# A nanobody against the exposed tryptophan of a BPSL0067 family protein

An exposed tryptophan marked this site on a BPSL0067 family protein from the Telluria group. It lay on a strand among aliphatic side chains, with several basic residues nearby.

Target sequence: MPFVYKDVDKLINQPLAGSGTCVDIIKTYVPGLQGKPTTVWRAGENVMEAGSRIRKGTAIATFEHGRYPRRDHDNHAAIVVRVMGSGIWVADQWAGDAKRQYIGLRLIRVPAPHNQRNADGSFKRPSDNALAFYVIEK

Starting nanobody: QVQLVESGGGLVQAGGSLRLSCAASGFIDGIEAMAWFRRAPGKEREFVAAIVWSDGFSFYTDSVKGRFTISRDHAKNTVSLQMNSLRPEDTAVYYCATQERYQPFGYWGQGTRVTVSA

This is the structural model for those sequences.
């Protein structure tokens, strides 16, 4: 079952949630996921495959082997503003970036074919690759 | 590197219309989208509308949907905001913003003031 924060537009340009990590936007605002560790997250539908069926406010993340990776790079979480054929508009945040002192609105694009996957089949640059995002479920 | 100049603000009575314009100059090749944000006195900037530069896909915050229209002009490197059925709650300084690929909106104009009188 997807988790949804209906007021996602109101987050744009607001102060960073929590300690400012990407997951803190989910853990602070999204009903059903507030205050819970990322270890409870499971991968639902792939966002780009579901397309327009993905509701505004849906919590999404990158997953590997059905789980959210427990490392500090090559993973990301965000809240959907709008899905389009070329990518996903999201509200998200990044810790430690002086240029990103607020929850931002950005487009995560589907990359050109040669930039989509590594040789081992994993997604290149998952935090900037729309193909790598899945709906967060439990 | 991008310079943004807003114009078109002013005083208007409730129910009236205004059209804002924003001209982009300088290093514009990396622009992914343009947007309007606004800041009412004592409040933080809030998102109003955005438009994808390449294909014109646009979307709006709920409170302005149906009243405001964002548009772009590739030849002039401008984005516009047509504001109809204005309400006193729309009173704010309106800021044009640009987004580069992989980044949130982060480059801002100086703002243009819109005042809607009852």
């Amino acid at each position: 079952m997807p988790f949804v924060y209906k007021d996602v537009d109101k987050l744009i340009n607001q102060p960073l949630a929590g300690s400012g990590t990407c997951v803190d936007i989910i853990k602070t605002y999204v009903p059903g996921l507030q205050g819970k560790p990322t270890t409870v997250w499971r991968a639902g539908e792939n966002v780009m495959e579901a397309g327009s069926r993905i509701r505004k406010g849906t919590a999404i993340a990158t997953f590997e082997h059905g789980r959210y990776p427990r490392r500090d790079h090559d993973n990301h979480a965000a809240i959907v503003v709008r899905v389009m054929g070329s990518g996903i508009w999201v509200a998200d945040q990044w810790a430690g970036d002086a240029k990103r002192q607020y929850i931002g609105l950005r487009l995560i694009r589907v990359p050109a074919p040669h930039n989509q996957r590594n040789a081992d089949g994993s997604f290149k640059r998952p935090s900037d690759n729309a193909l790598a995002f899945y709906v967060i479920e439990k | 590197q991008v310079q943004l100049v807003e114009s078109g603000g002013g005083l208007v009575q409730a129910g009236g219309s205004l059209r804002l314009s924003c001209a982009a100059s300088g290093f514009i090749d990396g622009i992914e989208a343009m947007a309007w944000f606004r800041r009412a006195p004592g409040k933080e900037r809030e998102f109003v509308a955005a438009i994808v530069w390449s294909d014109g896909f646009s979307f709006y915050t709920d409170s302005v949907k149906g009243r405001f229209t964002i548009s772009r002009d590739h030849a002039k490197n401008t984005v516009s905001l047509q504001m109809n059925s204005l309400r006193p709650e729309d009173t704010a300084v309106y800021y044009c913003a640009t987004q580069e690929r992989y980044q949130p909106f982060g480059y801002w104009g100086q703002g243009t003031r819109v005042t809607v009188s009852a």

All structures and outcomes here were computed, and none was confirmed by experiment. Numbering runs sequentially along each chain, not by an antibody scheme.

At the start, target Trp89 was surrounded by binder Ala33 from CDR1, Val52 and Phe59 from CDR2, and Gln99 and Phe105 from CDR3. Binder Phe105 also made a backbone hydrogen bond with target Leu105, and binder Glu32 a salt bridge with target Arg109. Each mutant was built on and compared with the baseline, the best design up to that point.

## Phe59 to Trp

Phe59 to Trp ranked lower than the starting design. The indole kept the contacts with target Val81, Trp89 and Leu105, but framework Phe47 left target Leu105, and CDR3 lost target Gly104 and Asp128. The larger ring may have fitted poorly in these surroundings.

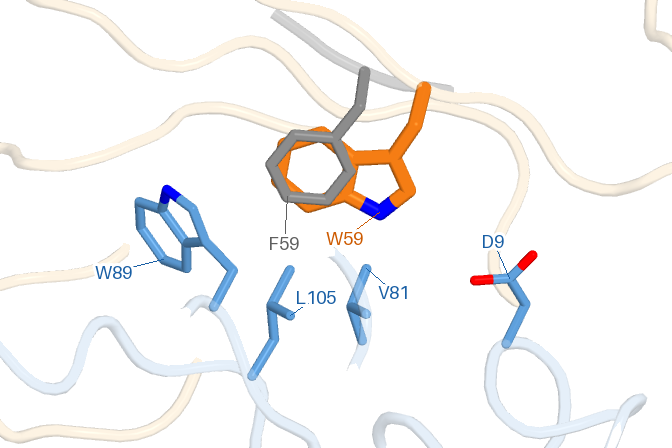
Phe59 to Trp, with the old side chain gray, the new one orange, and target Asp9, Val81, Trp89 and Leu105 blue. In every panel, a dashed line is a polar contact in that particular model; some don't hold up in repeat predictions, and the text doesn't count them.

## Ala33 to Pro

Ala33 to Pro left the ranking essentially unchanged and was not kept. Proline still lay against target Trp89, although the nanobody shifted and lost its salt bridge to target Arg109. The contacts did not explain why this cost so little.

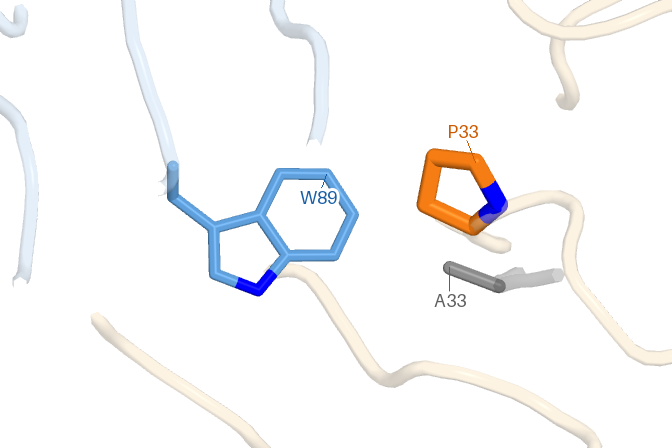
Ala33 to Pro beside target Trp89.

## Gly30 to Ser, Val52 to Asp

Together, Gly30 to Ser and Val52 to Asp were predicted to destabilize the complex. Position 30 made no consistent contact either way. Val52 had covered target Met84 and Trp89, whereas aspartate reached only Trp89, probably paying to shed water in a hydrophobic spot.

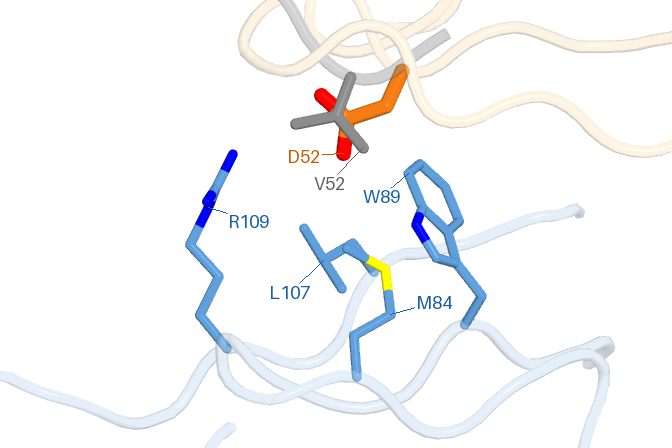
Val52 to Asp with target Met84, Trp89, Leu107 and Arg109.

## Glu32 to Asp, Val52 to Lys, Ser54 to Lys, Gln103 to Ser

With Glu32 to Asp, Val52 to Lys, Ser54 to Lys and Gln103 to Ser, the nanobody was less likely to bind, by the model. It could not be placed reliably. Lysines near target Trp89 and Arg109 may have buried one charge and introduced repulsion through the other.

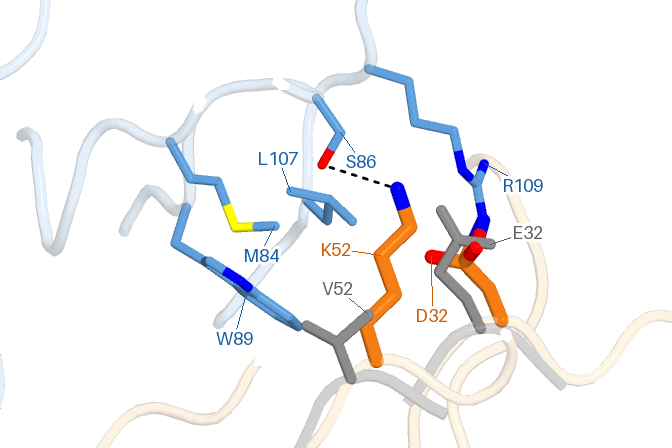
Val52 to Lys and Glu32 to Asp near target Met84, Trp89 and Arg109.

## Phe57 to Gly, Gln103 to Glu, Phe105 to Val, Gly106 to Ser

The mutant combining Phe57 to Gly, Gln103 to Glu, Phe105 to Val and Gly106 to Ser ranked higher and became the baseline. In CDR3, Glu103 turned a hydrogen bond with target Arg100 into a salt bridge, despite nearby target Asp97, and Ser106 reached target Lys99. Val105 gave up target Trp89 but kept the backbone bond. In CDR2, Gly57 surrendered the ring's packing against target Arg82 and Met84. No single substitution could be credited.

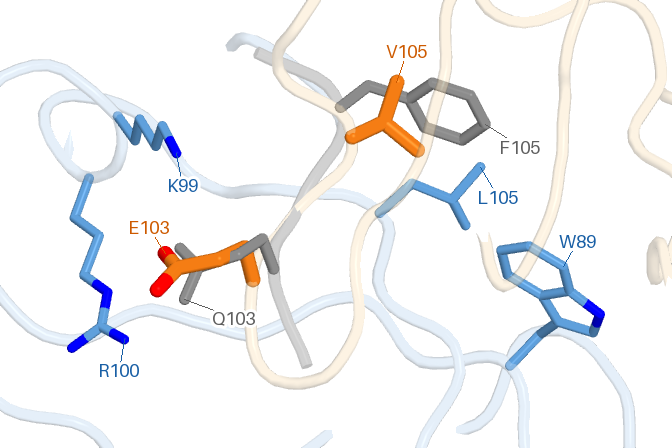
Phe105 to Val and Gln103 to Glu with target Trp89, Lys99, Arg100 and Leu105.

## Gly57 to Tyr, Tyr102 to Glu, Pro104 to Glu, Val105 to Glu

Gly57 to Tyr, Tyr102 to Glu, Pro104 to Glu and Val105 to Glu were predicted to destabilize the complex severely. No dependable pose emerged. The three replaced CDR3 residues had rested against target Arg125, Arg100 and Leu105, among others, and a run of carboxylates presumably could not supply that packing.

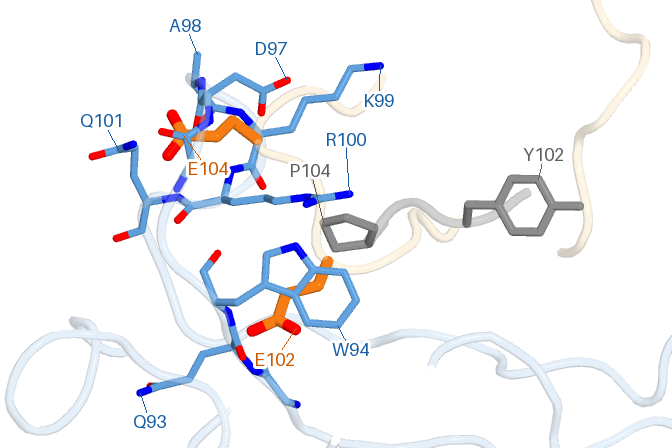
Pro104 to Glu and Tyr102 to Glu, overlaid on the baseline pose near target Asp92, Asp97, Lys99 and Arg100.

## Ala50 to Phe, Val105 to Met

Pairing Ala50 to Phe with Val105 to Met lowered the ranking. In CDR2, Phe50 added target Leu105 to alanine's contact with target Trp89, but binder Phe47 and Phe59 each lost one of those partners, suggesting crowding. Met105 also lacked the backbone hydrogen bond.

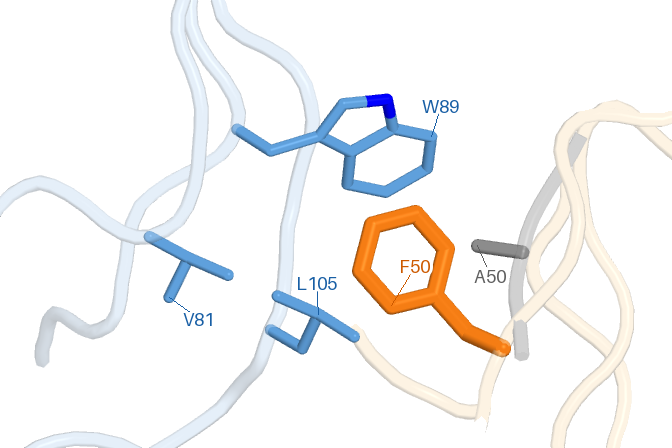
Ala50 to Phe with target Val81, Trp89 and Leu105.

## Ala50 to Met, Ser54 to Glu, Phe59 to Val, Gln99 to Tyr

Ala50 to Met, Ser54 to Glu, Phe59 to Val and Gln99 to Tyr made binding less likely, by the model. Met50 and Tyr99 reached target Leu105, but the short Val59 lost target Met84 and Trp89. Glu54 only grazed target Arg109, and the salt bridge to target Arg100 disappeared.

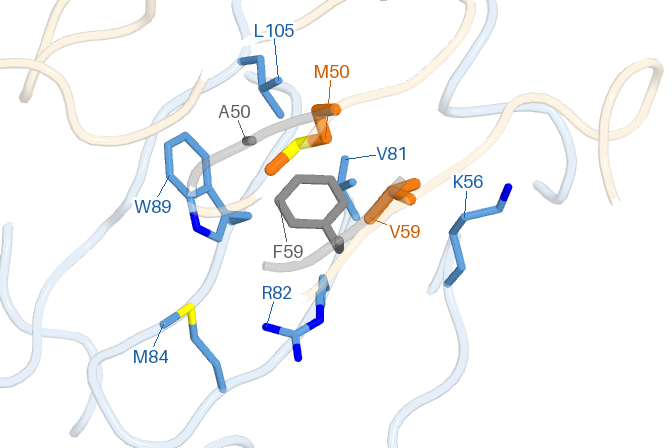
Phe59 to Val and Ala50 to Met with target Val81, Arg82, Met84, Trp89 and Leu105.

## Phe59 to Ile

On its own, Phe59 to Ile was predicted to stabilize the complex and was carried forward. Isoleucine kept target Arg82 and Trp89 while trading target Val81 and Met84 for Leu105. Binder Ser58 gained a backbone hydrogen bond to target Arg82, so the branched side chain may have let CDR2 settle closer.

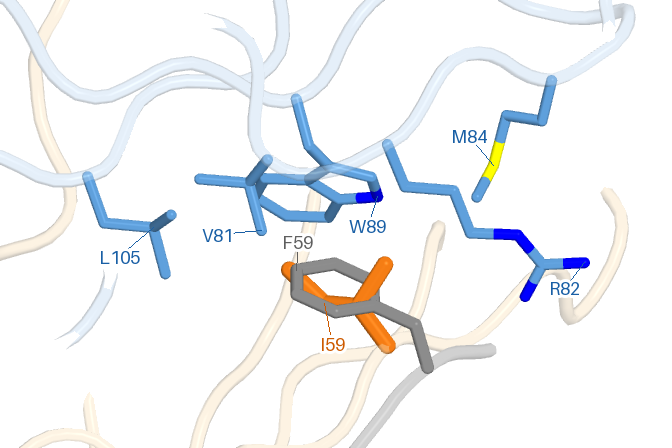
Phe59 to Ile among target Val81, Arg82, Met84, Trp89 and Leu105.

## Gly57 to Ile, Ile59 to Asp, Val105 to Ile, Tyr107 to Glu

The mutant with Gly57 to Ile, Ile59 to Asp, Val105 to Ile and Tyr107 to Glu ranked far lower. Asp59 formed a salt bridge with target Arg82 but left target Trp89 and Leu105, and Glu107 lost tyrosine's hydrogen bond to target Lys99. The framework also came off target Ile12. New ion pairs, and Ile105 reaching target Trp89, apparently did not compensate.

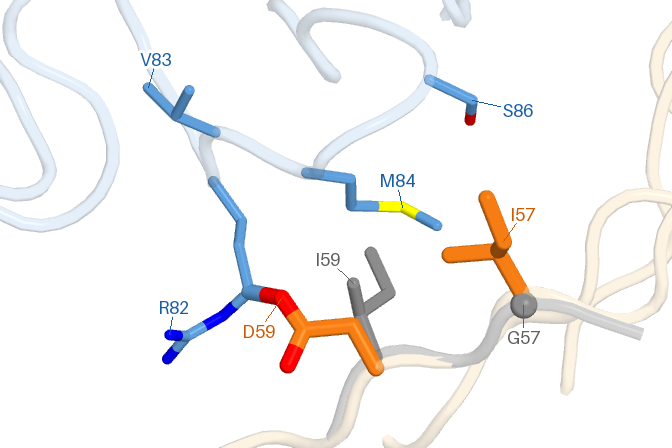
Ile59 to Asp and Gly57 to Ile near target Arg82, Met84 and Ser86, with the old binder overlaid on the new pose.

## Ile59 to Trp, Val105 to Leu

Ile59 to Trp with Val105 to Leu was more likely to bind, by the model, and became the baseline. Trp59 spanned target Val81, Arg82, Met84 and Trp89. Binder Leu105 kept the backbone bond and packing with target Leu105, which framework Phe37 now also touched.

Trp59 had ranked lower in the starting design, where Phe57 occupied target Arg82 and Met84. Removing that ring may have made room for the indole, though the gain could also have come from the leucine.

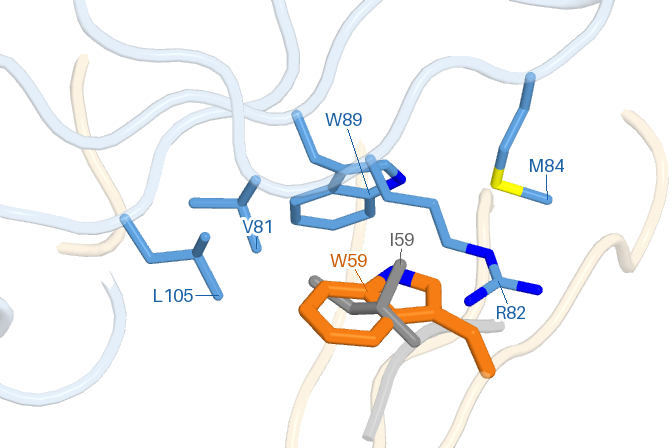
Ile59 to Trp with target Val81, Arg82, Met84, Trp89 and Leu105.

## Ala50 to Met, Ile51 to Leu, Asp55 to Tyr, Tyr107 to Asp

Ala50 to Met, Ile51 to Leu, Asp55 to Tyr and Tyr107 to Asp dropped the ranking sharply, leaving the pose uncertain. Of the replaced residues, only Ala50 had made firm contact, with target Trp89, so crowding there was a plausible but unproven cause.

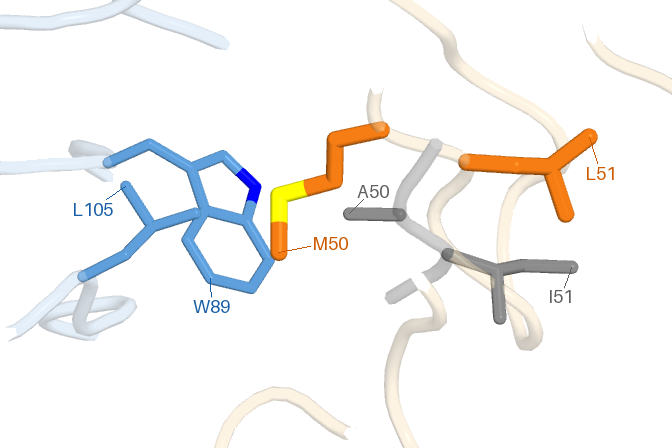
Ala50 to Met and Ile51 to Leu near target Trp89 and Leu105.

## Ala50 to Val

Ala50 to Val alone was predicted to destabilize the complex greatly. Valine lost alanine's contact with target Trp89, while binder Phe37 and Ser106 lost target Leu105 and Lys99, respectively. Two extra methyl groups were probably more than this spot could hold.

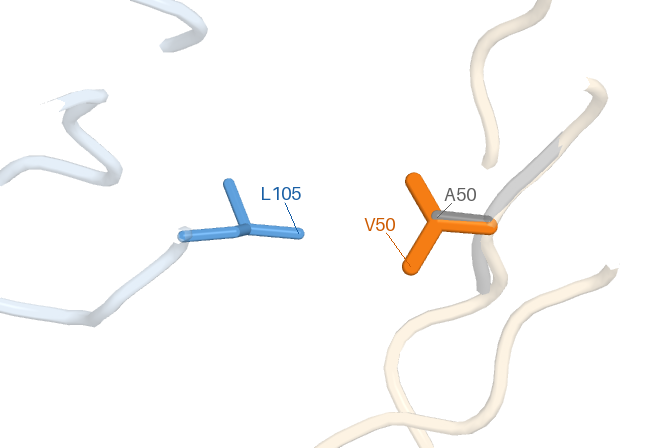
Ala50 to Val near target Leu105, with the old binder overlaid on the new pose.

## Trp59 to Tyr

Trp59 to Tyr ranked far below the baseline. Tyrosine kept target Val81 and Arg82 and hydrogen-bonded to target Asp9 and Lys56, but no longer covered Met84 or Trp89. Polar contacts seemed a poor exchange for that hydrophobic surface.

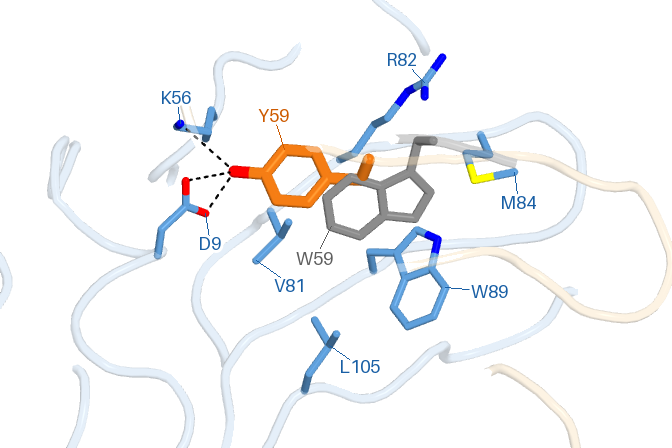
Trp59 to Tyr with target Asp9, Lys56, Val81, Arg82, Met84 and Trp89.

## Glu32 to Asp, Ser58 to Ile

Glu32 to Asp plus Ser58 to Ile made binding much less likely, by the model. Asp32 retained the salt bridge to target Arg109, and Ile58, like serine, only brushed target Met84. The contacts left this large drop unexplained.

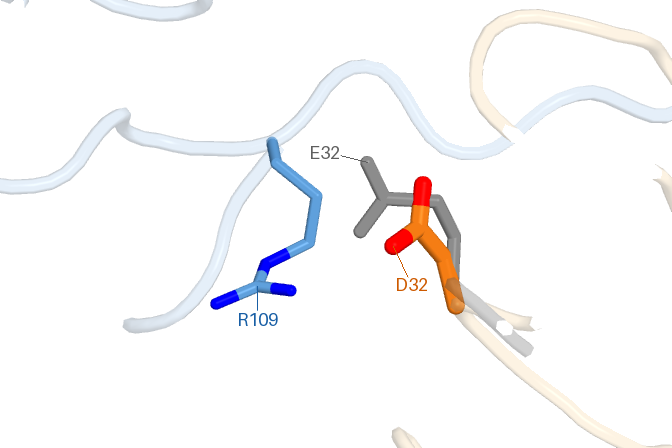
Glu32 to Asp beside target Arg109.

## Gly57 to Trp, Pro104 to Gln

Gly57 to Trp with Pro104 to Gln ranked much lower. Trp57 lay against target Val81 and Arg82, and Gln104 hydrogen-bonded to target Asp92. The nanobody moved, however, taking Ala50 off target Trp89 and both Phe37 and Phe47 off target Leu105. Those central losses probably outweighed the gains.

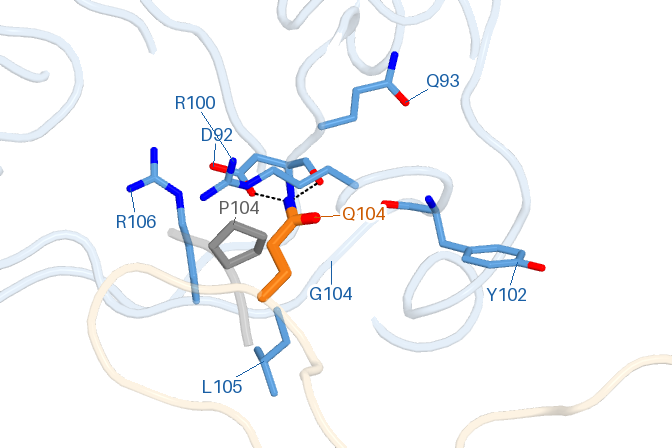
Pro104 to Gln with target Asp92, Arg100, Gly104 and Leu105.

## The resulting design and what the target wanted

The best design was the baseline set by Ile59 to Trp and Val105 to Leu, which ranked far above the start and had a confidently predicted interface. Its net substitutions were Phe57 to Gly, Phe59 to Trp, Gln103 to Glu, Phe105 to Leu and Gly106 to Ser.

Final nanobody: QVQLVESGGGLVQAGGSLRLSCAASGFIDGIEAMAWFRRAPGKEREFVAAIVWSDGGSWYTDSVKGRFTISRDHAKNTVSLQMNSLRPEDTAVYYCATQERYEPLSYWGQGTRVTVSA

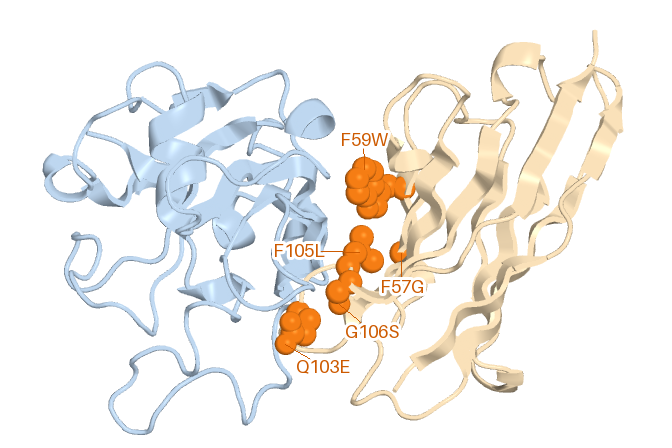
The final complex, with the target pale blue, the binder pale orange and side chains that differ from the start as orange spheres.

The predictions favored a close hydrophobic fit over target Trp89 and Leu105. Compact binder residues, Ala33, Ala50 and Val52, lay against the tryptophan, while framework Phe37 and Phe47 covered the leucine. Binder position 59 did best with a hydrophobic side chain that reached target Trp89: isoleucine or tryptophan, once glycine occupied 57. Binder position 105 suited valine or leucine with its backbone bond intact. Around this core, binder Glu32, Tyr102, Pro104 and Ser106 met target Arg109, Arg125, Arg100 and Lys99, respectively.

The predictions disfavored every mutant that enlarged binder Ala50, restored bulk at 57, or put charge at 52, 59 or 105, although only the first of these was tested in isolation. They also disfavored new hydrogen bonds or salt bridges bought at the expense of the hydrophobic center.